Client: The target is a bacterial PIN domain-containing protein: MQRSVYLDSTIPSYLFDERTGIQTYVEVTKKWWEEERQHFDIWLSEATIAELSQGNYPNKDQIITCVSNIQILPPDDQIANIVQVYLENYLMPRGLTGDALHLAYASYYKIDFLLTWNCNHLANANKKQHIRIINTRMNLFTPEIVTPLELFTEIHDDY

The starting design is a 75-residue minibinder: MTLEEAVEKFEEVAKKHGKGKSYWSLPEEDKKEFREAAEKVAEAAKKEDLIEKAIRAISNPSLGLFILIVFSLLQ

Predicted structure:
């Protein structure tokens, strides 16, 4: 059975990002997208779609098209309750409710990996312990929170 | 507009379209009305730093998640 991956909006956004300052990360994201994503069951949520749909920016239509066939985790009342607990326990400031939503979706649906470039508030070693403590108190699964740099399948034939 | 006033108006909009209907299933023009009312709740909650109070005040839990998503976009 394939392992599951939840994408926050940074992953599809980086596929078409033309900024030279992050081109290494864009290239890693494209490589992951092209070579690795078929090894996983890929999921988004309505929070991911809402973030990508917000505003006007270059390549928006390409990004939306790129993710249009990816399955969406269903909304559920419990997700709102989980986010409230995250905010009440200061896991995330209220200005970062989007990150709380992504974590809540991935935790509630027991997604194996949360794939993100958000190293300040999600893919951060100092934050991961706090996330695990809070999720354990709620009896929730904690996804492995990784960047694309950390999610390449080892080639079995290279032993 | 206070948070309480915004929540009351949002719930009036929800009742207008039938109690229990999912936002996700509405026609686009009805979704626009919901989004505008939700934005007022989210803006009041942001101004007063009371998003948890706003979510607790919403009587339909599925609308609470919608408000959280709208709130996250205002950041």
């Amino acid at each position: 059975m394939q392992r599951s991956v939840y994408l926050d909006s940074t992953i599809p956004s980086y596929l078409f990002d033309e900024r030279t300052g992050i081109q290494t990360y864009v290239e890693v994201t494209k490589k992951w997208w092209e070579e690795e994503r078929q090894h996983f069951d890929i999921w988004l949520s309505e929070a991911t779609i809402a973030e990508l749909s917000q505003g006007n920016y270059p390549n928006k239509d390409q990004i939306i098209t790129c993710v249009s066939n990816i399955q969406i985790l269903p909304p559920d009342d419990q997700i709102a309750n989980i986010v409230q607990v995250y905010l009440e326990n200061y896991l995330m400031p209220r200005g970062l409710t989007g990150d709380a939503l992504h974590l809540a979706y991935a935790s509630y649906y027991k997604i194996d990996f949360l794939l993100t470039w958000n190293c300040n508030h999600l893919a951060n070693a100092n934050k991961k312990q706090h996330i695990r403590i809070i999720n354990t108190r709620m009896n929730l699964f904690t996804p492995e929170i990784v960047t694309p740099l950390e999610l390449f399948t080892e080639i079995h034939d290279d032993y | 507009m206070t948070l309480e006033e915004a929540v009351e108006k949002f719930e009036e909009v929800a009742k207008k379209h039938g109690k229990g209907k999912s936002y996700w299933s509405l026609p686009e023009e009805d979704k626009k009305e919901f989004r505008e009312a939700a934005e007022k709740v989210a803006e009041a909650a942001k101004k007063e730093d009371l998003i948890e109070k706003a979510i607790r005040a919403i009587s339909n839990p599925s609308l609470g998640l919608f408000i959280l998503i709208v709130f996250s976009l205002l950041q």

How does it sit?

Consultant: Every structure and binding effect here is predicted, not measured. The binder's fourth helix supplies most contacts, laying Leu65, Leu68, Ile69 and Leu73 across a target surface that includes Ala50, Ile79, Ala80, Val83 and Leu101. From its third helix, Asp49 and Glu52 form salt bridges with target Arg94, and Arg56 with target Glu88. In a binder loop, Trp24 rests against target Glu46 and Pro75.

Client: True or false: Ile51→Tyr would cost the binder some binding.

Consultant: True, and the predicted loss is large. Binder Ile51 leans on target Arg94; with tyrosine, the binder has no reliable placement. The aromatic ring may be too bulky here.

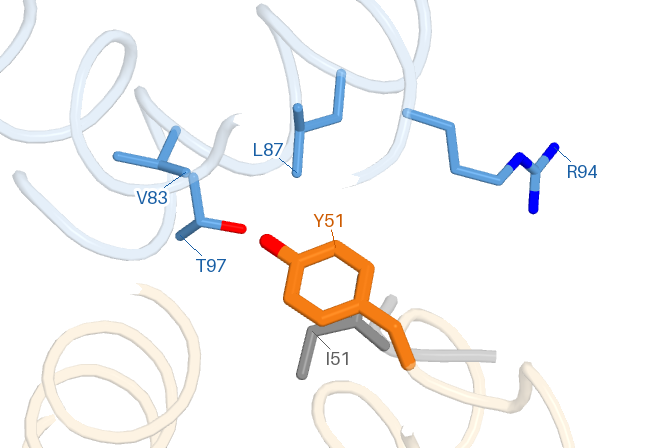
Binder Ile51→Tyr, with the old side chain gray, the new one orange, and target Val83, Leu87, Arg94 and Thr97 blue. These views use one predicted model apiece and draw its polar contacts as dashes; some don't hold up in repeat predictions, and the text doesn't count them.

Client: What would you anticipate from Leu73→Met?

Consultant: A steep decline in predicted binding. Binder Leu73 nestles against target Ala50, Glu51 and Gln54, while the methionine design cannot be placed with confidence. Both residues are hydrophobic, so leucine's branched shape may matter.

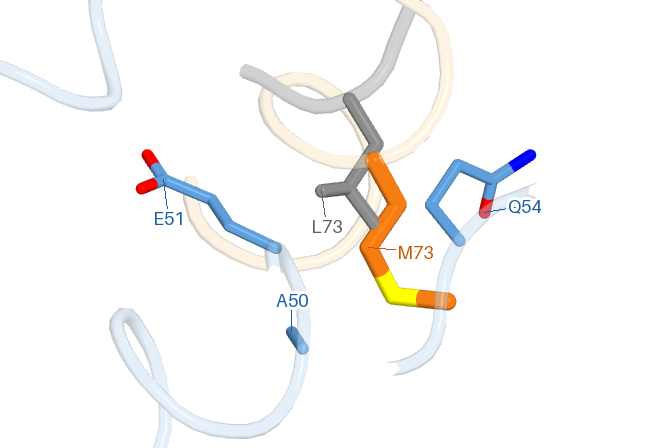
Binder Leu73→Met beside target Ala50, Glu51 and Gln54.

Client: For Leu68→Arg, which way does binding move?

Consultant: Sharply downward, in the prediction. Binder Leu68 covers target Ala80 and Val83, and arginine leaves the complex uncertain. Burying a charge against those nonpolar side chains is probably costly.

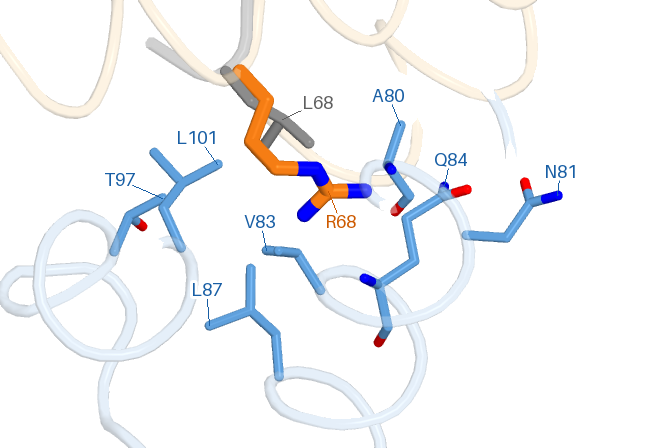
Binder Leu68→Arg laid onto the earlier pose, near target Ala80, Val83 and Gln84.

Client: How would you describe the impact of Leu68→Tyr?

Consultant: Strongly negative for predicted binding. Leucine's fit against target Ala80 and Val83 again gives way to an uncertain arrangement. Tyrosine is uncharged, so excess size or polarity could explain both replacements.

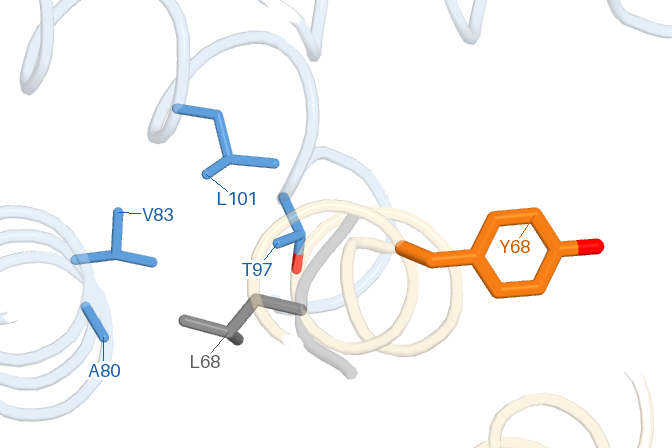
Binder Leu68→Tyr laid onto the earlier pose, near target Ala80, Val83, Thr97 and Leu101.

Client: True or false: Trp24→Leu would cost some binding.

Consultant: False; predicted binding stays about the same. Tryptophan lies against target Glu46 and Pro75, whereas leucine only grazes Glu46, suggesting that the large ring is dispensable. With no clear gain, the working design keeps tryptophan.

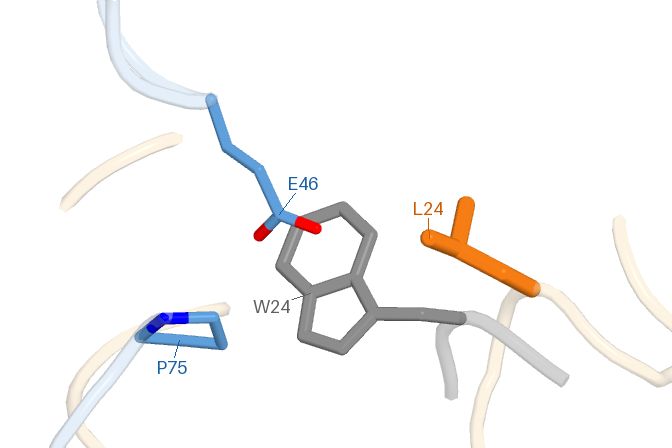
Binder Trp24→Leu beside target Glu46 and Pro75.

Client: What outcome would you expect from Gln75→Met?

Consultant: A decline in modelled binding. The binder's last residue touches target Gly95 either way, but binder Leu65 loses contact with target Ala80. Glutamine's amide, able to hydrogen-bond, may suit this target loop better.

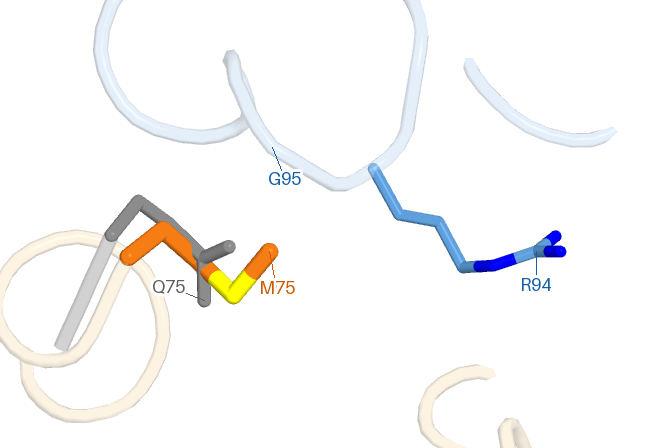
Binder Gln75→Met beside target Arg94 and Gly95.

Client: In which direction does Leu73→Glu take binding?

Consultant: Far downward, as computed. Leucine's contacts with target Ala50, Glu51 and Gln54 give way to no dependable arrangement. Glutamate sacrifices nonpolar surface and may also repel target Glu51.

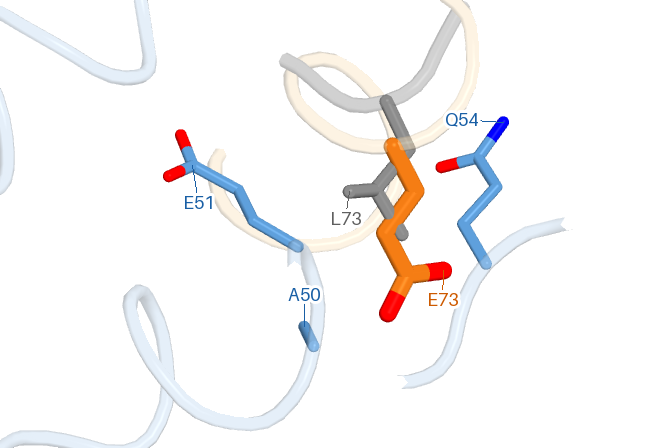
Binder Leu73→Glu beside target Ala50, Glu51 and Gln54.

Client: What is the impact of Ile69→Pro?

Consultant: Very negative for predicted binding. Binder Ile69 meets target Glu46 and Leu101; with proline, the binder's position is unresolved. Proline lacks the backbone hydrogen that helices rely on, so it probably distorts the fourth helix.

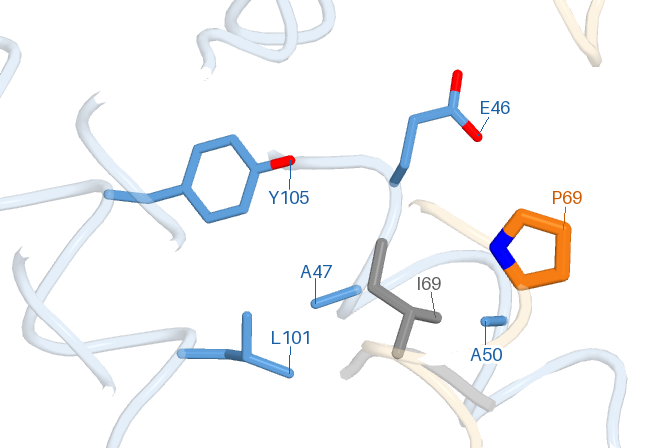
Binder Ile69→Pro laid onto the earlier pose, near target Glu46, Ala47 and Leu101.

Client: True or false: Pro61→Ser would weaken binding.

Consultant: True, predicted binding falls. Binder Pro61 rests on target Asp77, while serine finds no lasting partner. Binder Ser62 loses its backbone hydrogen bond to that aspartate, and binder Leu65 leaves target Ala80. New hydrogen bonds, from binder Ser59 to target Gln84 and binder Leu73's backbone to target Gln54, apparently do not compensate. Proline's rigidity may steady the beginning of the helix. The starting sequence remains the working design.

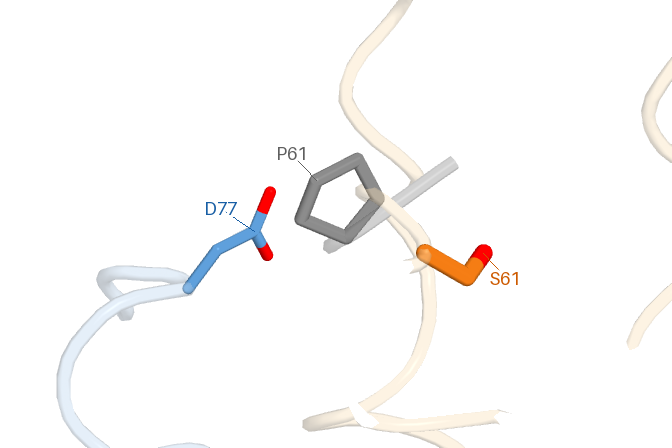
Binder Pro61→Ser beside target Asp77.

Client: What would you anticipate from Val70→Ala?

Consultant: An improvement in predicted binding. Neither residue holds a contact with the target, so the effect seems indirect, perhaps letting the fourth helix settle differently. Binder Arg35 gains a salt bridge to target Glu46, binder Leu68 reaches target Leu101, and binder Ser72 adds a backbone hydrogen bond to target Thr97. Binder Ile51 and Leu65 let go of target Arg94 and Ala80, respectively. The working design now carries Ala70.

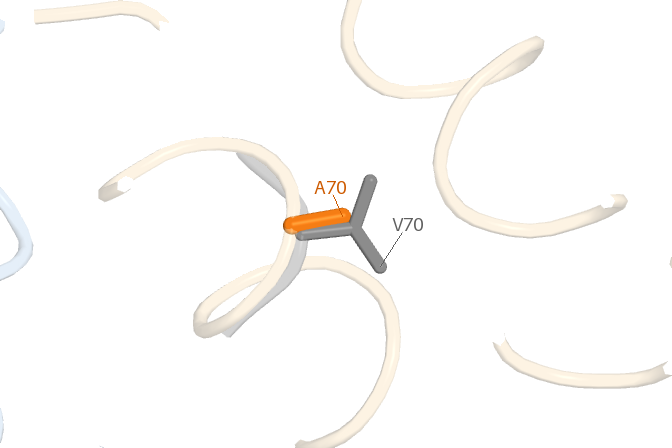
Binder Val70→Ala, with no target residue close enough to be drawn.

Client: Which way does binding go with Leu65→Ile?

Consultant: Downward, by prediction, relative to the new working design. Both residues touch target Pro75 and Ile79, but binder Ile69 trades target Leu101 for Ala47. Branching closer to the backbone may nudge the neighbouring helical turn out of place.

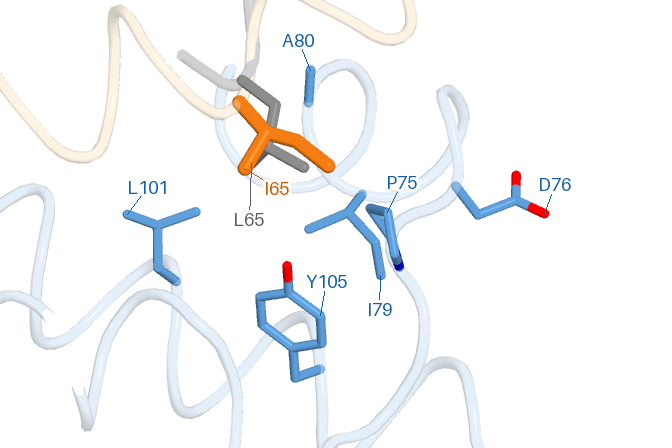
Binder Leu65→Ile near target Pro75, Ile79, Ala80 and Leu101.

Client: How would you describe the effect of Trp24→Val?

Consultant: Strongly negative, as modelled. Valine keeps target Glu46 but touches Ile49 instead of Pro75. Binder Arg35 loses its salt bridge to target Glu46, and distant binder Gln75 loses its packing and hydrogen bond with target Gly95. Since leucine is tolerated in the starting design, valine's shorter shape may be shifting the whole binder.

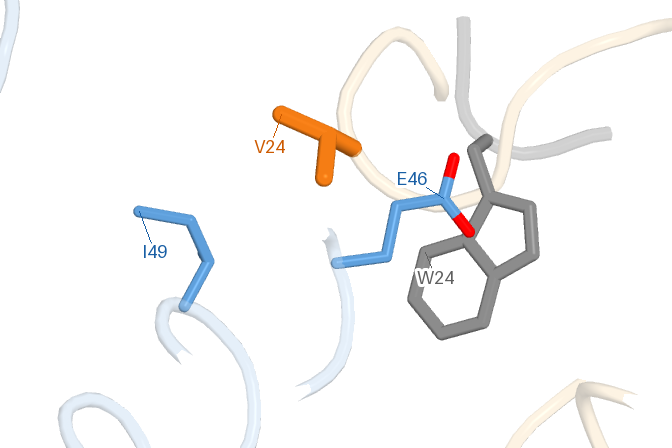
Binder Trp24→Val beside target Glu46 and Ile49, with the old binder laid onto the new pose.

Client: True or false: Ser72→Met would cost some binding.

Consultant: True, computed binding drops. Methionine retains serine's backbone hydrogen bond to target Thr97 and adds contacts with target Ala47, Glu51, Gly98 and Leu101. However, binder Ile69 loses target Leu101, and binder Glu52 loses its salt bridge to target Arg94. The longer side chain may win its contacts by displacing others.

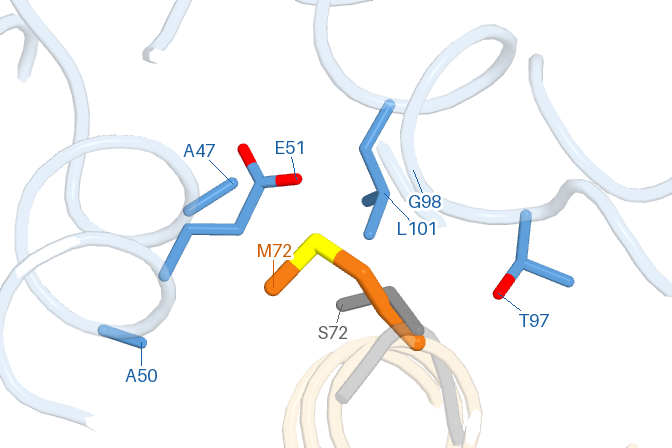
Binder Ser72→Met among target Ala47, Glu51, Thr97, Gly98 and Leu101.

Client: What outcome would you expect from Leu73→Asp?

Consultant: A large predicted decline. Where leucine fits against target Ala50, Glu51 and Gln54, aspartate yields no trustworthy complex. Repulsion from target Glu51 may contribute, but methionine and glutamate also fare badly, so losing leucine's shape is the likelier common cause.

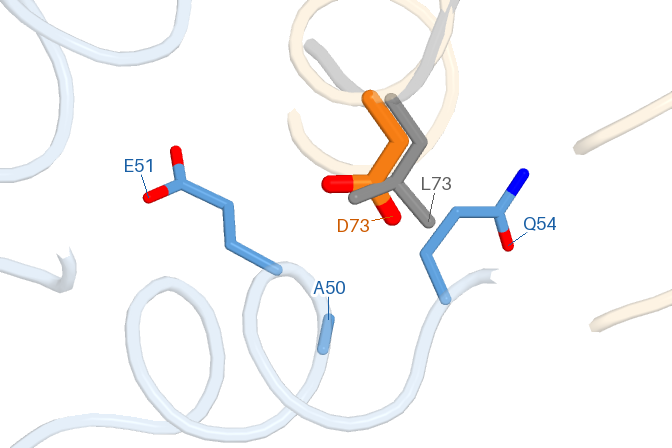
Binder Leu73→Asp laid onto the earlier pose, near target Ala50, Glu51 and Gln54.

Client: For Glu52→Ile, what is the direction of any change?

Consultant: Upward: predicted binding improves greatly. Glutamate's salt bridge with target Arg94 goes, and isoleucine lies against target Glu88. Binder Glu48 gains contact with target Leu87 and a hydrogen bond to the backbone of target Gly95, while binder Gln75 moves its hydrogen bond from that backbone to target Thr97's. Binder Leu68 loses target Leu101, and binder Ser72 its backbone bond to target Thr97. Removing a negative charge near target Glu88 may let the third helix seat better. Ile52 joins Ala70 in the working design.

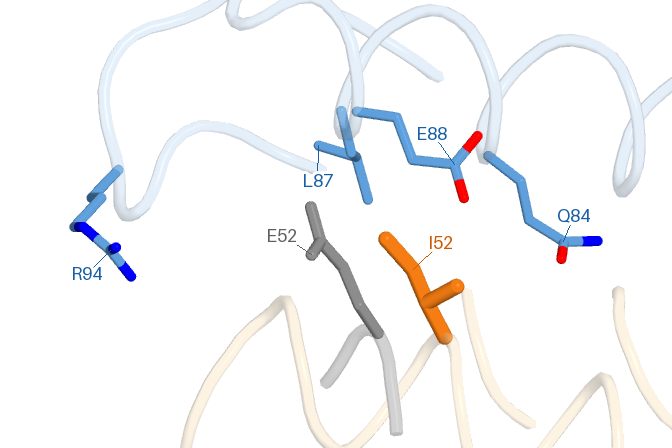
Binder Glu52→Ile among target Gln84, Leu87, Glu88 and Arg94.

Client: What impact does Gly64→Leu have?

Consultant: A heavily negative one on expected binding. Glycine only brushes target Ala80, whereas leucine presses against it. Binder Pro61 gains target Asn81, but binder Lys31 loses a salt bridge to target Glu46, and binder Glu48 loses its links to target Leu87 and Gly95. The added bulk probably wedges the surfaces apart.

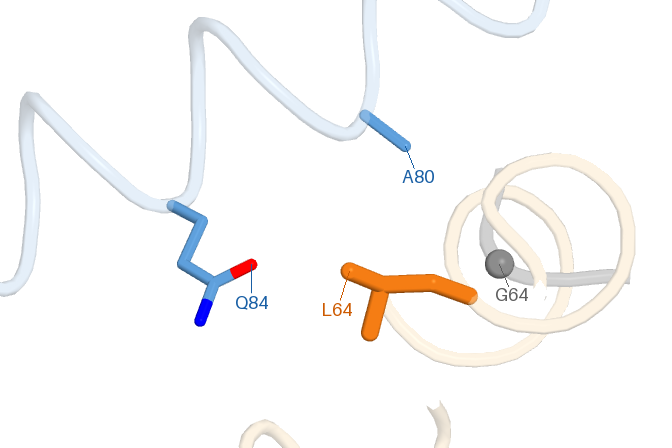
Binder Gly64→Leu beside target Ala80 and Gln84.

Client: True or false: Arg35→His would cost some binding.

Consultant: True, binding is predicted to weaken. From the binder's second helix, arginine forms a salt bridge with target Glu46; histidine makes no persistent contact. Binder Ser62 gains packing against target Asp77, and binder Glu28 no longer sits near the like charge of target Glu46, yet these apparently fall short. Histidine, shorter and mostly neutral, probably cannot replace the charge pair.

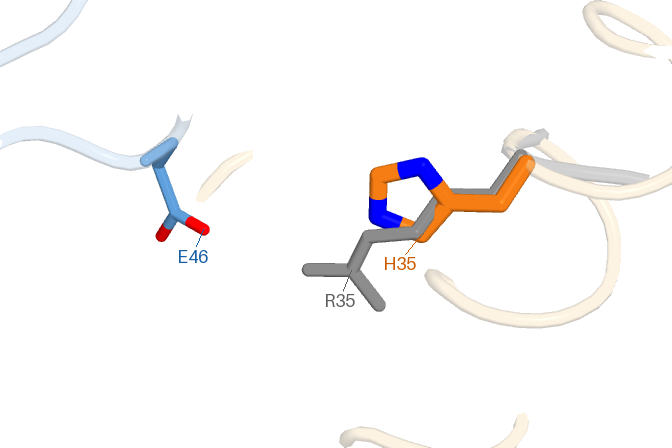
Binder Arg35→His beside target Glu46.

Client: Which design comes out best overall?

Consultant: The one carrying Val70→Ala and Glu52→Ile. Its predicted binding is far better than the starting design's, and its interface is modelled with confidence. Its sequence is: MTLEEAVEKFEEVAKKHGKGKSYWSLPEEDKKEFREAAEKVAEAAKKEDLIIKAIRAISNPSLGLFILIAFSLLQ

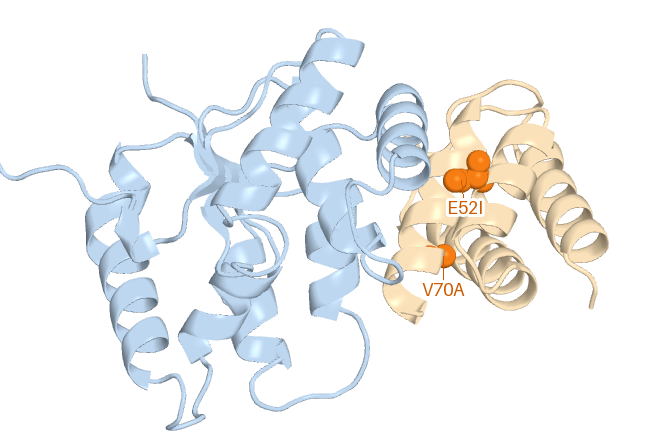
The final complex, with the target pale blue, the binder pale orange, and the Val70→Ala and Glu52→Ile side chains as orange spheres.

Client: So what does this target want from a binder?

Consultant: The predictions favor a closely fitted, hydrophobic fourth helix: binder Leu65 against target Pro75 and Ile79, Leu68 against target Ala80 and Val83, Ile69 against target Glu46 and Leu101, and Leu73 against target Ala50, Glu51 and Gln54. Around these, they favor proline at binder position 61 and small residues at 64, 70 and 72.

At the edges, the favored design pairs opposite charges: binder Lys31 and Arg35 with target Glu46, binder Glu48 with target Arg94, and binder Arg56 with target Glu88, although only Arg35 is probed directly. Binder Gln75 offers hydrogen bonds to target Thr97. At binder position 52, nonpolar isoleucine is preferred even at the price of a salt bridge, and position 24 accepts tryptophan or, in the starting design, leucine, but fares badly with valine.

The predictions argue against charge at binder positions 68 and 73, extra bulk at 51, 64, 68 and 72, and proline at 69. Even mild replacements of binder Leu65 or Leu73 lower expected binding, so preserving the fit appears to matter more than adding contacts.